# Tuning a nanobody against mycoredoxin

The target, a mycoredoxin from an unclassified member of the Caldilineaceae: MSDQKDSQVVVYSTTWCPDCIMAKKVLDSMKVDYTDINIEQDPDAVETVLSINNGSRSVPTIVFADGSTLTEPSVVVLRNRIEELSLAG

The starting binder, a nanobody (VHH): QVQLQESGGGLVQAGGSLRLSCAVSGSFSRIIRMGWYRQAPGKQREFVASILLDRTPLYRDSVKGRFTISRDNAKNTVYLQMNSLKPEDTAVYYCNADVNYDDNYYDYGNYWGQGTQVTVSS

Here is the predicted structure of the unmutated complex.
């Protein structure tokens, strides 16, 4: 059992999700420490996404330490939020 | 309509531990996020930790490894276990929660507790 890493960002995703892959690539390129949660077989994760997105199972849904969220963001929007919150590594 | 009640604050020596609790009561369907913020005198309130409905935690960088957040969805309560406390952790700690009022996902509210003092002496 590996130690669970504390993170400042959580990404909710699915396997077949090009936008999720792009979002993770942005996070990786900016050296952001994040937790990736695949919702496909996780009812609690689905409920979390539905609650954030007003009933929509939209992915990627990204939750930041300040409590703010982005749902299906563009690369520019995601990069700007990471810079605003000083999350880049 | 929704009330948050903190407990568990107090005075402790540096290196010590405290466990904060925050219970949410009132009229709501679900708690989307529960978390802790803190404010020291003369400073802006800052995020400490939060926990999502699925129990996924988020932490401020300066508390990683020392603080652990958890939630009990059946009791609508969030906990913050604070270990290895330092004088710089001295602050009033506020519980915060985002809730949905009913089974639809459109109506939500954000609520704060009254705060509980944590004082860490050197």

Residues are numbered sequentially along each chain, not by an antibody scheme. Every structure and outcome here was predicted by a model, and none was measured.

The site had three parts: a helix running from target D44 to I52, a neighboring patch of strand residues that included V9, V10, Y12, I37 and V63, and the N-terminal segment around D6. The binder's CDR2 lay across all three, while CDR1 and CDR3 approached the helix. Each variant was made from, and compared with, the parent sequence, meaning the best design up to that point.

## Where CDR2 and CDR3 met the target

The first mutation, R55->G, removed a CDR2 arginine that only grazed target D44. It was predicted to weaken affinity greatly, and the model could no longer place the binder reliably. So faint a contact hardly explains this, but glycine may have loosened the CDR2 turn.

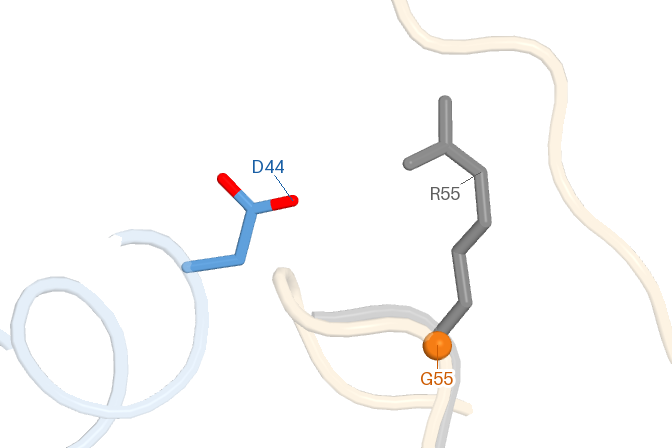
R55->G near target D44, with the variant laid onto the earlier pose; the old side chain is gray, the new one orange and target residues blue. In every panel, a dashed line is a polar contact in that particular model; the discussion ignores those that don't recur across predictions.

Y105->D replaced a CDR3 tyrosine that hydrogen-bonded to target E47 and lay against E47, L50, S51, N54 and G55. The modeled interface was far less stable, with no dependable pose. Aspartate probably could not cover the same surface, and it would bring a negative charge near E47.

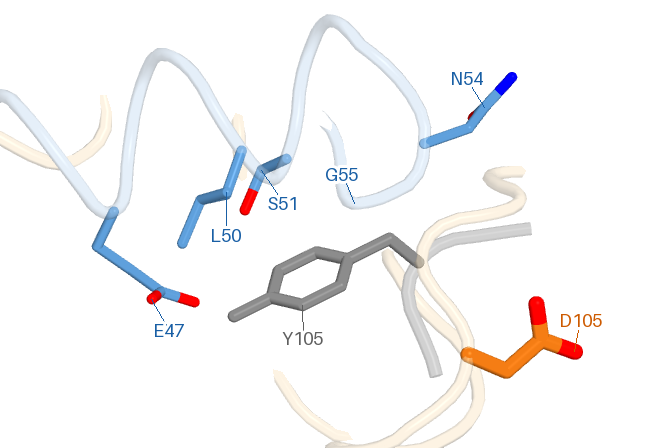
Y105->D with target E47, L50, S51, N54 and G55.

P57->T and Y59->K were made together in CDR2. The proline had brushed target Q4, S7 and V10, while the tyrosine rested on D6 and paired its backbone with S7. The pair was predicted to favor complex formation and became the parent sequence. Binder T57 now met target Q4 and hydrogen-bonded to the K5 backbone. Binder K59 kept the backbone pairing, adding a hydrogen bond to Q4 and a salt bridge with D6. Elsewhere, binder D54 gained a hydrogen bond to target T48, though binder D61 came close to the like-charged target D33. Polar side chains plausibly suited the polar N-terminal segment, but neither mutation can be credited alone.

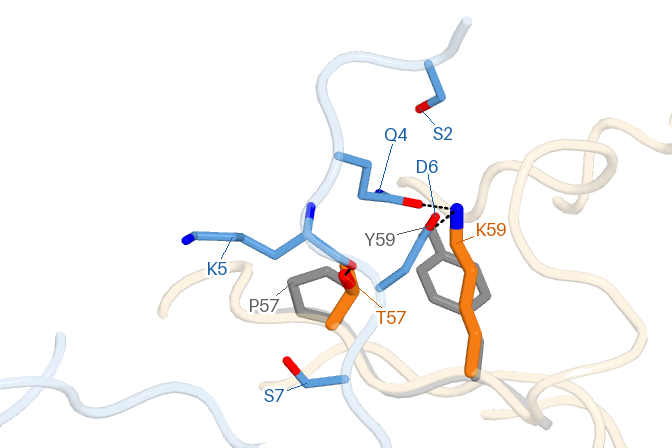
Y59->K and P57->T with target S2, Q4, K5, D6 and S7.

D107->Y changed a CDR3 residue with no lasting target contact. When it was modeled, the complex was stabilized, and the mutation was carried forward. The tyrosine made no lasting contact either, so any benefit was presumably indirect, perhaps from shedding a negative charge near an acidic target.

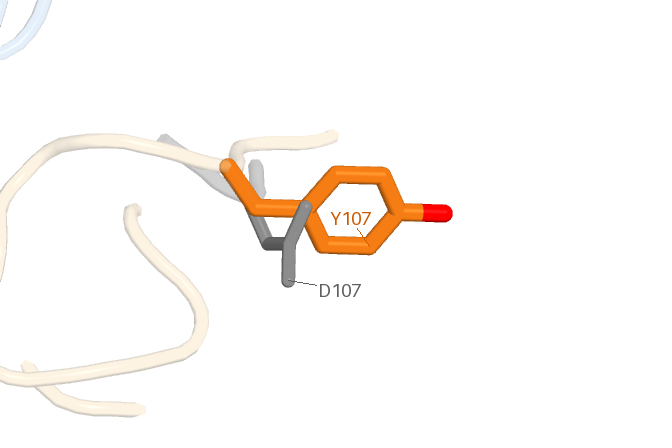
D107->Y, with no target residue close enough to draw.

N104->V altered another CDR3 residue that stayed clear of the target. The models suggested that this variant may well bind far less tightly than the parent sequence, and they gave it no reliable pose. No lost side-chain contact accounts for that; branched valine may have suited the loop's shape less well.

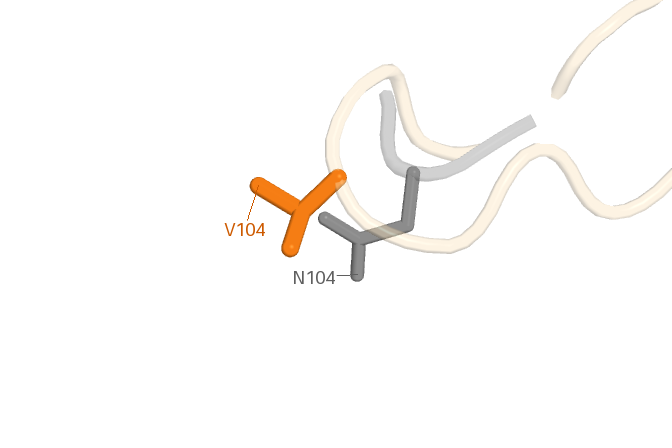
N104->V, with no target residue near enough to show.

D54->Y replaced a CDR2 aspartate that hydrogen-bonded to target Y12 and T48 and nestled against D44 and A45. Predicted binding was much weaker, and no convincing arrangement of the complex emerged. A large ring probably could neither fit the space nor reproduce the carboxylate's hydrogen bonds.

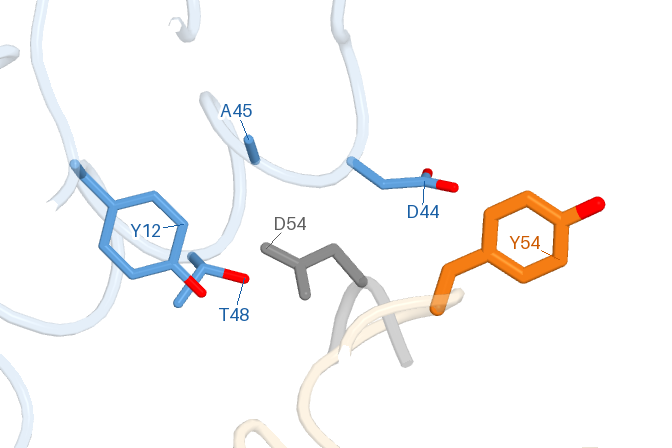
D54->Y with target Y12, D44, A45 and T48.

## The strand patch and the rim of the site

R33->Y exchanged a CDR1 arginine that leaned on target G67. Computed affinity fell sharply. The tyrosine still touched G67, so the contacts do not explain the loss, although a stiff ring may have been hard to accommodate there.

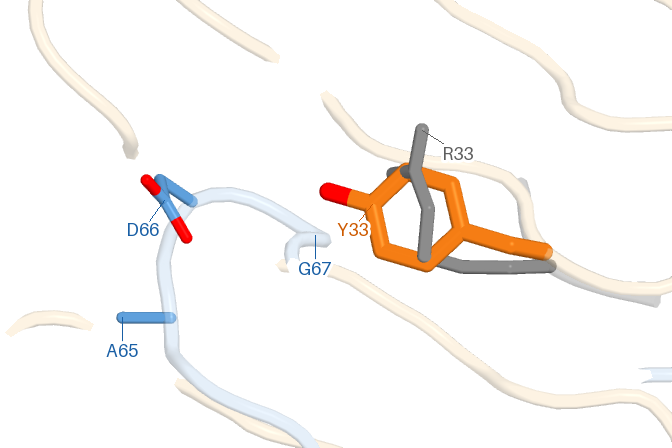
R33->Y with target A65, D66 and G67.

T57->S and L58->V shortened two adjacent CDR2 side chains. The threonine had touched target Q4 and the K5 backbone, and the leucine had spread over Q8, V9, V10, V63 and F64. The resulting interface was predicted to be much less stable. Serine kept the K5 hydrogen bond but lost Q4, while valine reached only Q8 and A65. Hydrogen bonds from binder D54 to target T48 and from binder K64 to the target D6 backbone also disappeared. Lost hydrophobic burial at position 58 is a likely cause, though the two mutations were not separated.

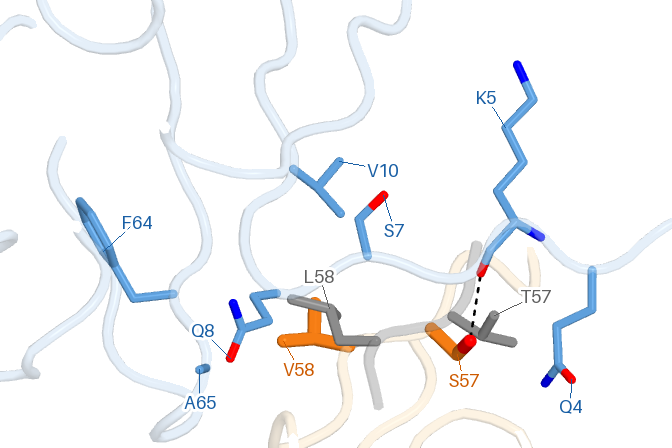
L58->V and T57->S with target Q4, K5, S7, Q8, V10, F64 and A65.

Y108->S removed a CDR3 ring that had no persistent contact with the target. In the models it favored complex formation, and this variant became the parent sequence. Serine formed no persistent contact either, which leaves the gain unexplained by the interface itself.

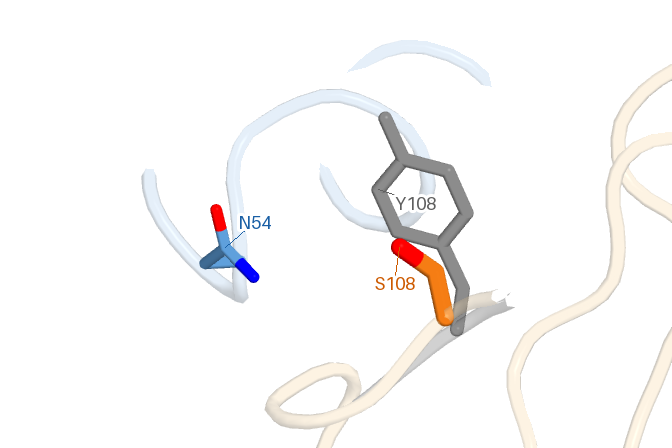
Y108->S with target N54.

T56->V was combined with a second try of N104->V. The CDR2 threonine had sat against target V10 and I37, while the asparagine still had no regular partner. The modeled complex was destabilized. Binder V56 kept the same neighbors and V104 made no steady contact, but CDR3 rearranged: binder Y105 lost target E47, and binder Y106 took up contacts with E47, L50 and S51. Binder D54 also lost a hydrogen bond to target T48. This fits the idea that valine at 104 disturbs the loop, though T56->V may have contributed.

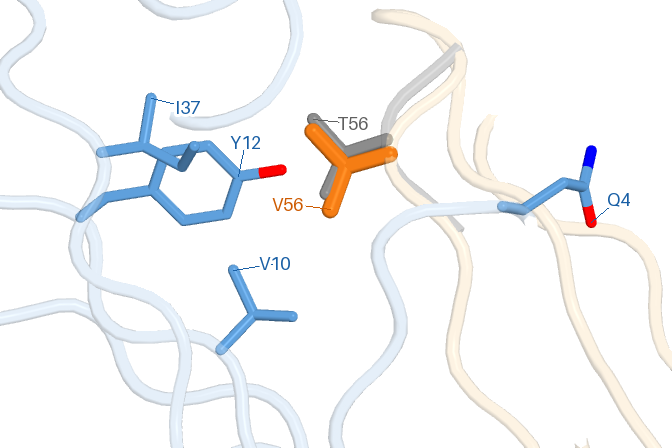
T56->V with target Q4, V10, Y12 and I37.

R33->N and T57->A came next. The arginine had rested on target G67, and the threonine by now only skimmed Q4, S7 and V10. Together, the mutations were predicted to give tighter binding, and both were kept. Binder N33 scarcely reached target V63 and G67, while A57 settled against Q4. New contacts joined binder L53 to target T48, binder K59 to Q4, and the backbone of binder D61 to Q8. Smaller side chains may have let the surfaces sit closer, but the share of each is unknown.

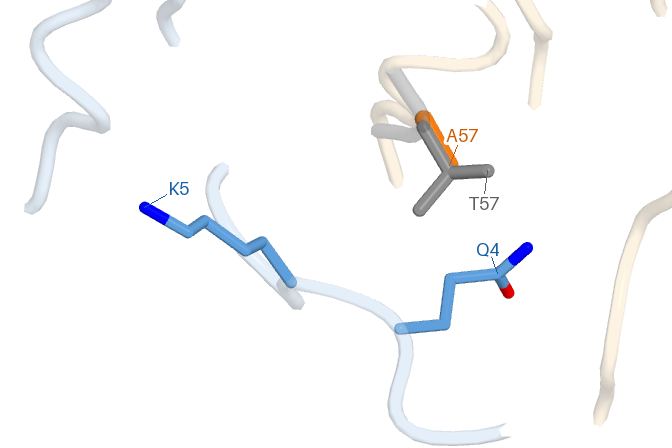
T57->A with target Q4 and K5.

## The helix and the groove beside it

L53->A and Y105->R changed two binder residues on the target helix. The leucine had covered target E47 and T48, and the tyrosine had spanned E47 to G55, hydrogen-bonding to the glutamate. The variant was expected to bind far less strongly than the parent sequence, and its pose was uncertain. Arginine could in principle pair with E47, but that probably could not make up for losing both a ring and a leucine's nonpolar surface.

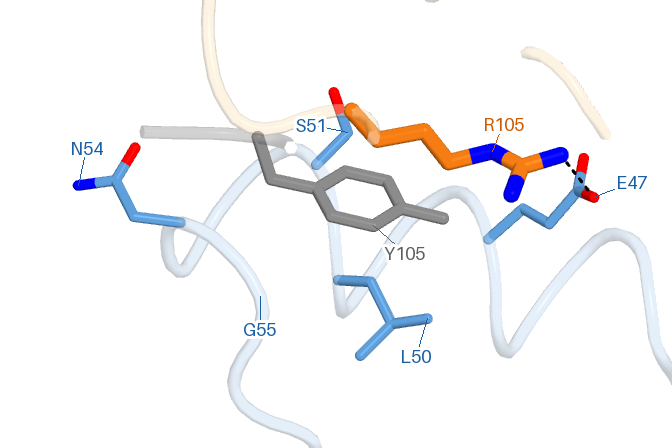
Y105->R with target E47, L50, S51, N54 and G55.

D54->K reversed the charge of the binder aspartate that hydrogen-bonded to target Y12 and T48. It greatly weakened predicted affinity and left the binder without a settled position. Lysine might seem attractive near target D44 and E47, but it is long and cannot accept hydrogen bonds. Local fit apparently mattered more than complementary charge.

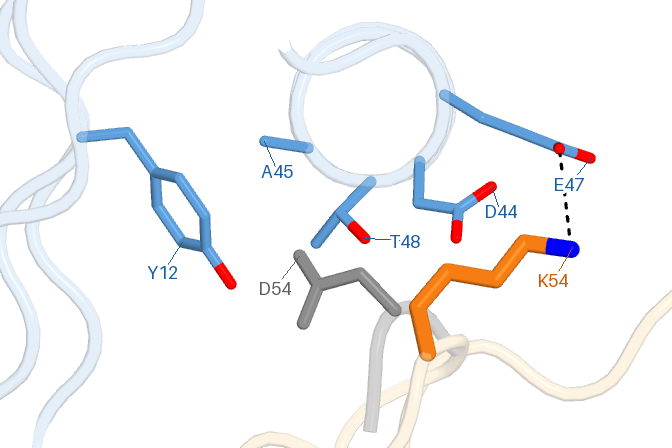
D54->K with target Y12, D44, A45, E47 and T48.

L52->F enlarged a CDR2 leucine tucked among target Y12, T48 and V63. The computed interface was far less stable. Phenylalanine kept T48 and V63 and reached target I52, but lost Y12. Binder L53 and D54 each lost a contact with target T48, and the binder's framework Y37 came away from target D66. The ring probably fit the groove poorly and displaced its neighbors.

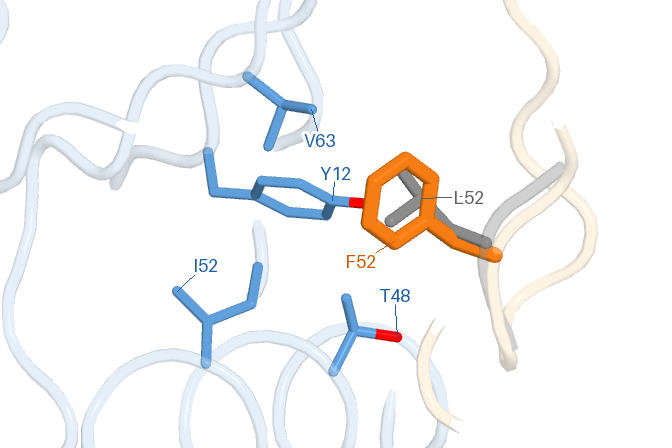
L52->F with target Y12, T48, I52 and V63.

D54->L and L58->Q made a charged CDR2 position nonpolar and a nonpolar one polar. The aspartate had bonded to target Y12 and T48, and the leucine had lain on V9, V10, V63 and F64. The pair was predicted to disfavor complex formation strongly, and no trustworthy pose was found. Either could be responsible, since leucine offers no side-chain hydrogen bonds and glutamine is costly to bury against hydrophobic residues.

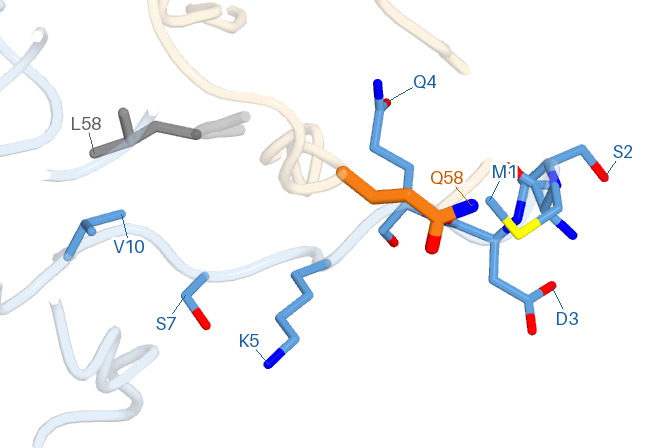
L58->Q with target residues including Q4, K5, S7 and V10, with the variant laid onto the earlier pose.

R30->V replaced the CDR1 arginine that formed a salt bridge with target E47. When it was modeled, the complex was heavily destabilized. Valine made only glancing contact with target E47 and S51, while binder L53 lost its packing on target T48 and binder K59 its packing on Q4. The salt bridge had probably helped hold the wider interface in place.

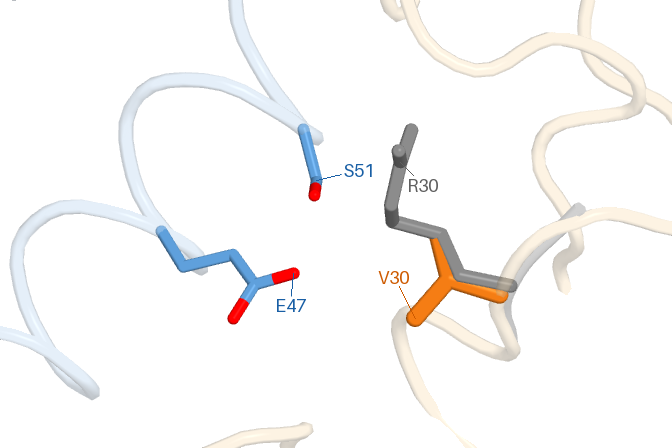
R30->V with target E47 and S51.

R30->H and N33->G altered CDR1 at the arginine paired with target E47 and the asparagine just touching V63 and G67. By prediction, this variant may well bind much less tightly than the parent sequence, and its placement was unreliable. Histidine is shorter than arginine and mostly uncharged, so it probably could not keep the salt bridge. Glycine may also have made the loop more flexible.

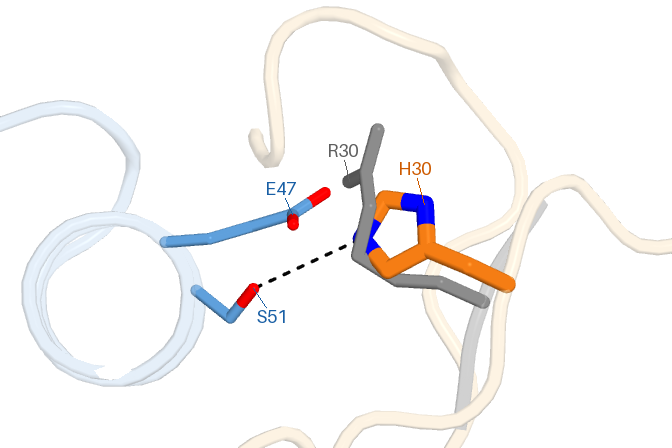
R30->H with target E47 and S51.

L52->M put an unbranched side chain in place of the binder leucine among target Y12, T48 and V63. Modeled binding was far weaker than for the parent sequence. Methionine held T48 and V63 but, like phenylalanine, lost Y12. Binder Y37 again left target D66, and binder N100 lost a hydrogen bond to the target S51 backbone. The groove seemed to need leucine's shape as well as its hydrophobicity.

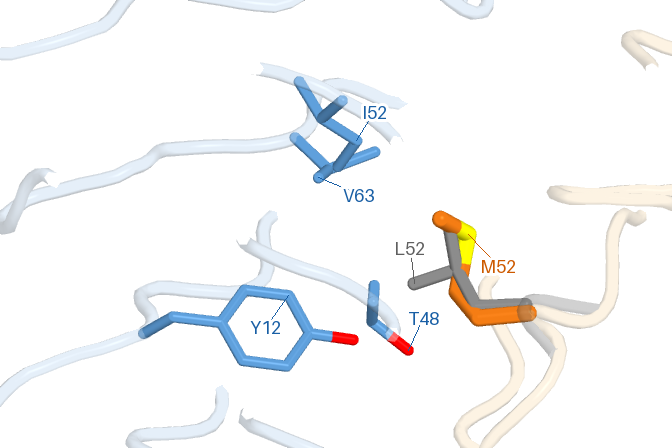
L52->M with target Y12, T48, I52 and V63.

## What this target wants from a binder

The best design differed from the start by R33->N, P57->A, Y59->K, D107->Y and Y108->S. It was predicted to bind far better, with a confidently modeled interface.

Its sequence: QVQLQESGGGLVQAGGSLRLSCAVSGSFSRIINMGWYRQAPGKQREFVASILLDRTALKRDSVKGRFTISRDNAKNTVYLQMNSLKPEDTAVYYCNADVNYDDNYYYSGNYWGQGTQVTVSS

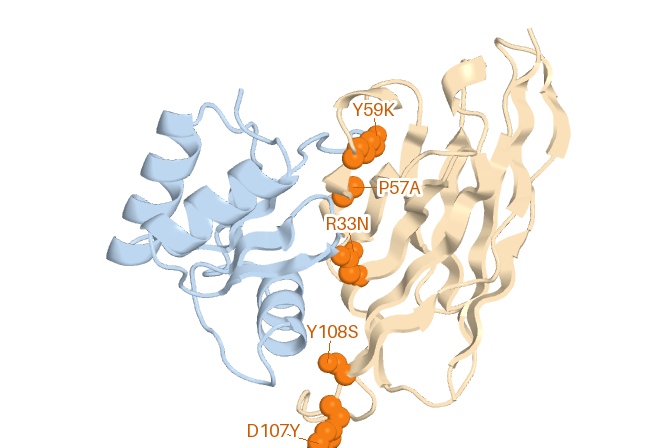
The whole final complex, with the target in pale blue, the binder in pale orange and side chains that differ from the start as orange spheres.

The predictions favored an interface carried by CDR2. They preferred leucine at binder position 52 for the groove between target Y12, T48 and V63, and aspartate at 54 to hydrogen-bond with Y12 and T48. Variants with paired mutations also pointed to leucine at 58 for the hydrophobic strands, and leucine at 53 for the helix. That helix was best served by binder R30, forming a salt bridge with target E47, and by binder Y105, lying along its surface.

The predicted gains came around this core: lysine at binder position 59 facing target D6 and smaller side chains at 33 and 57, all introduced in pairs, along with tyrosine at 107 and serine at 108, neither of which steadily touched the target.

The models argued against reshaping the core leucines, replacing binder D54 with a bulky, basic or hydrophobic residue, giving up the charge at 30, or trading the ring at 105 for a charged side chain. They also disfavored tyrosine at 33, glycine at 55 and valine at 104, a reminder that a position with little target contact is not necessarily free to change.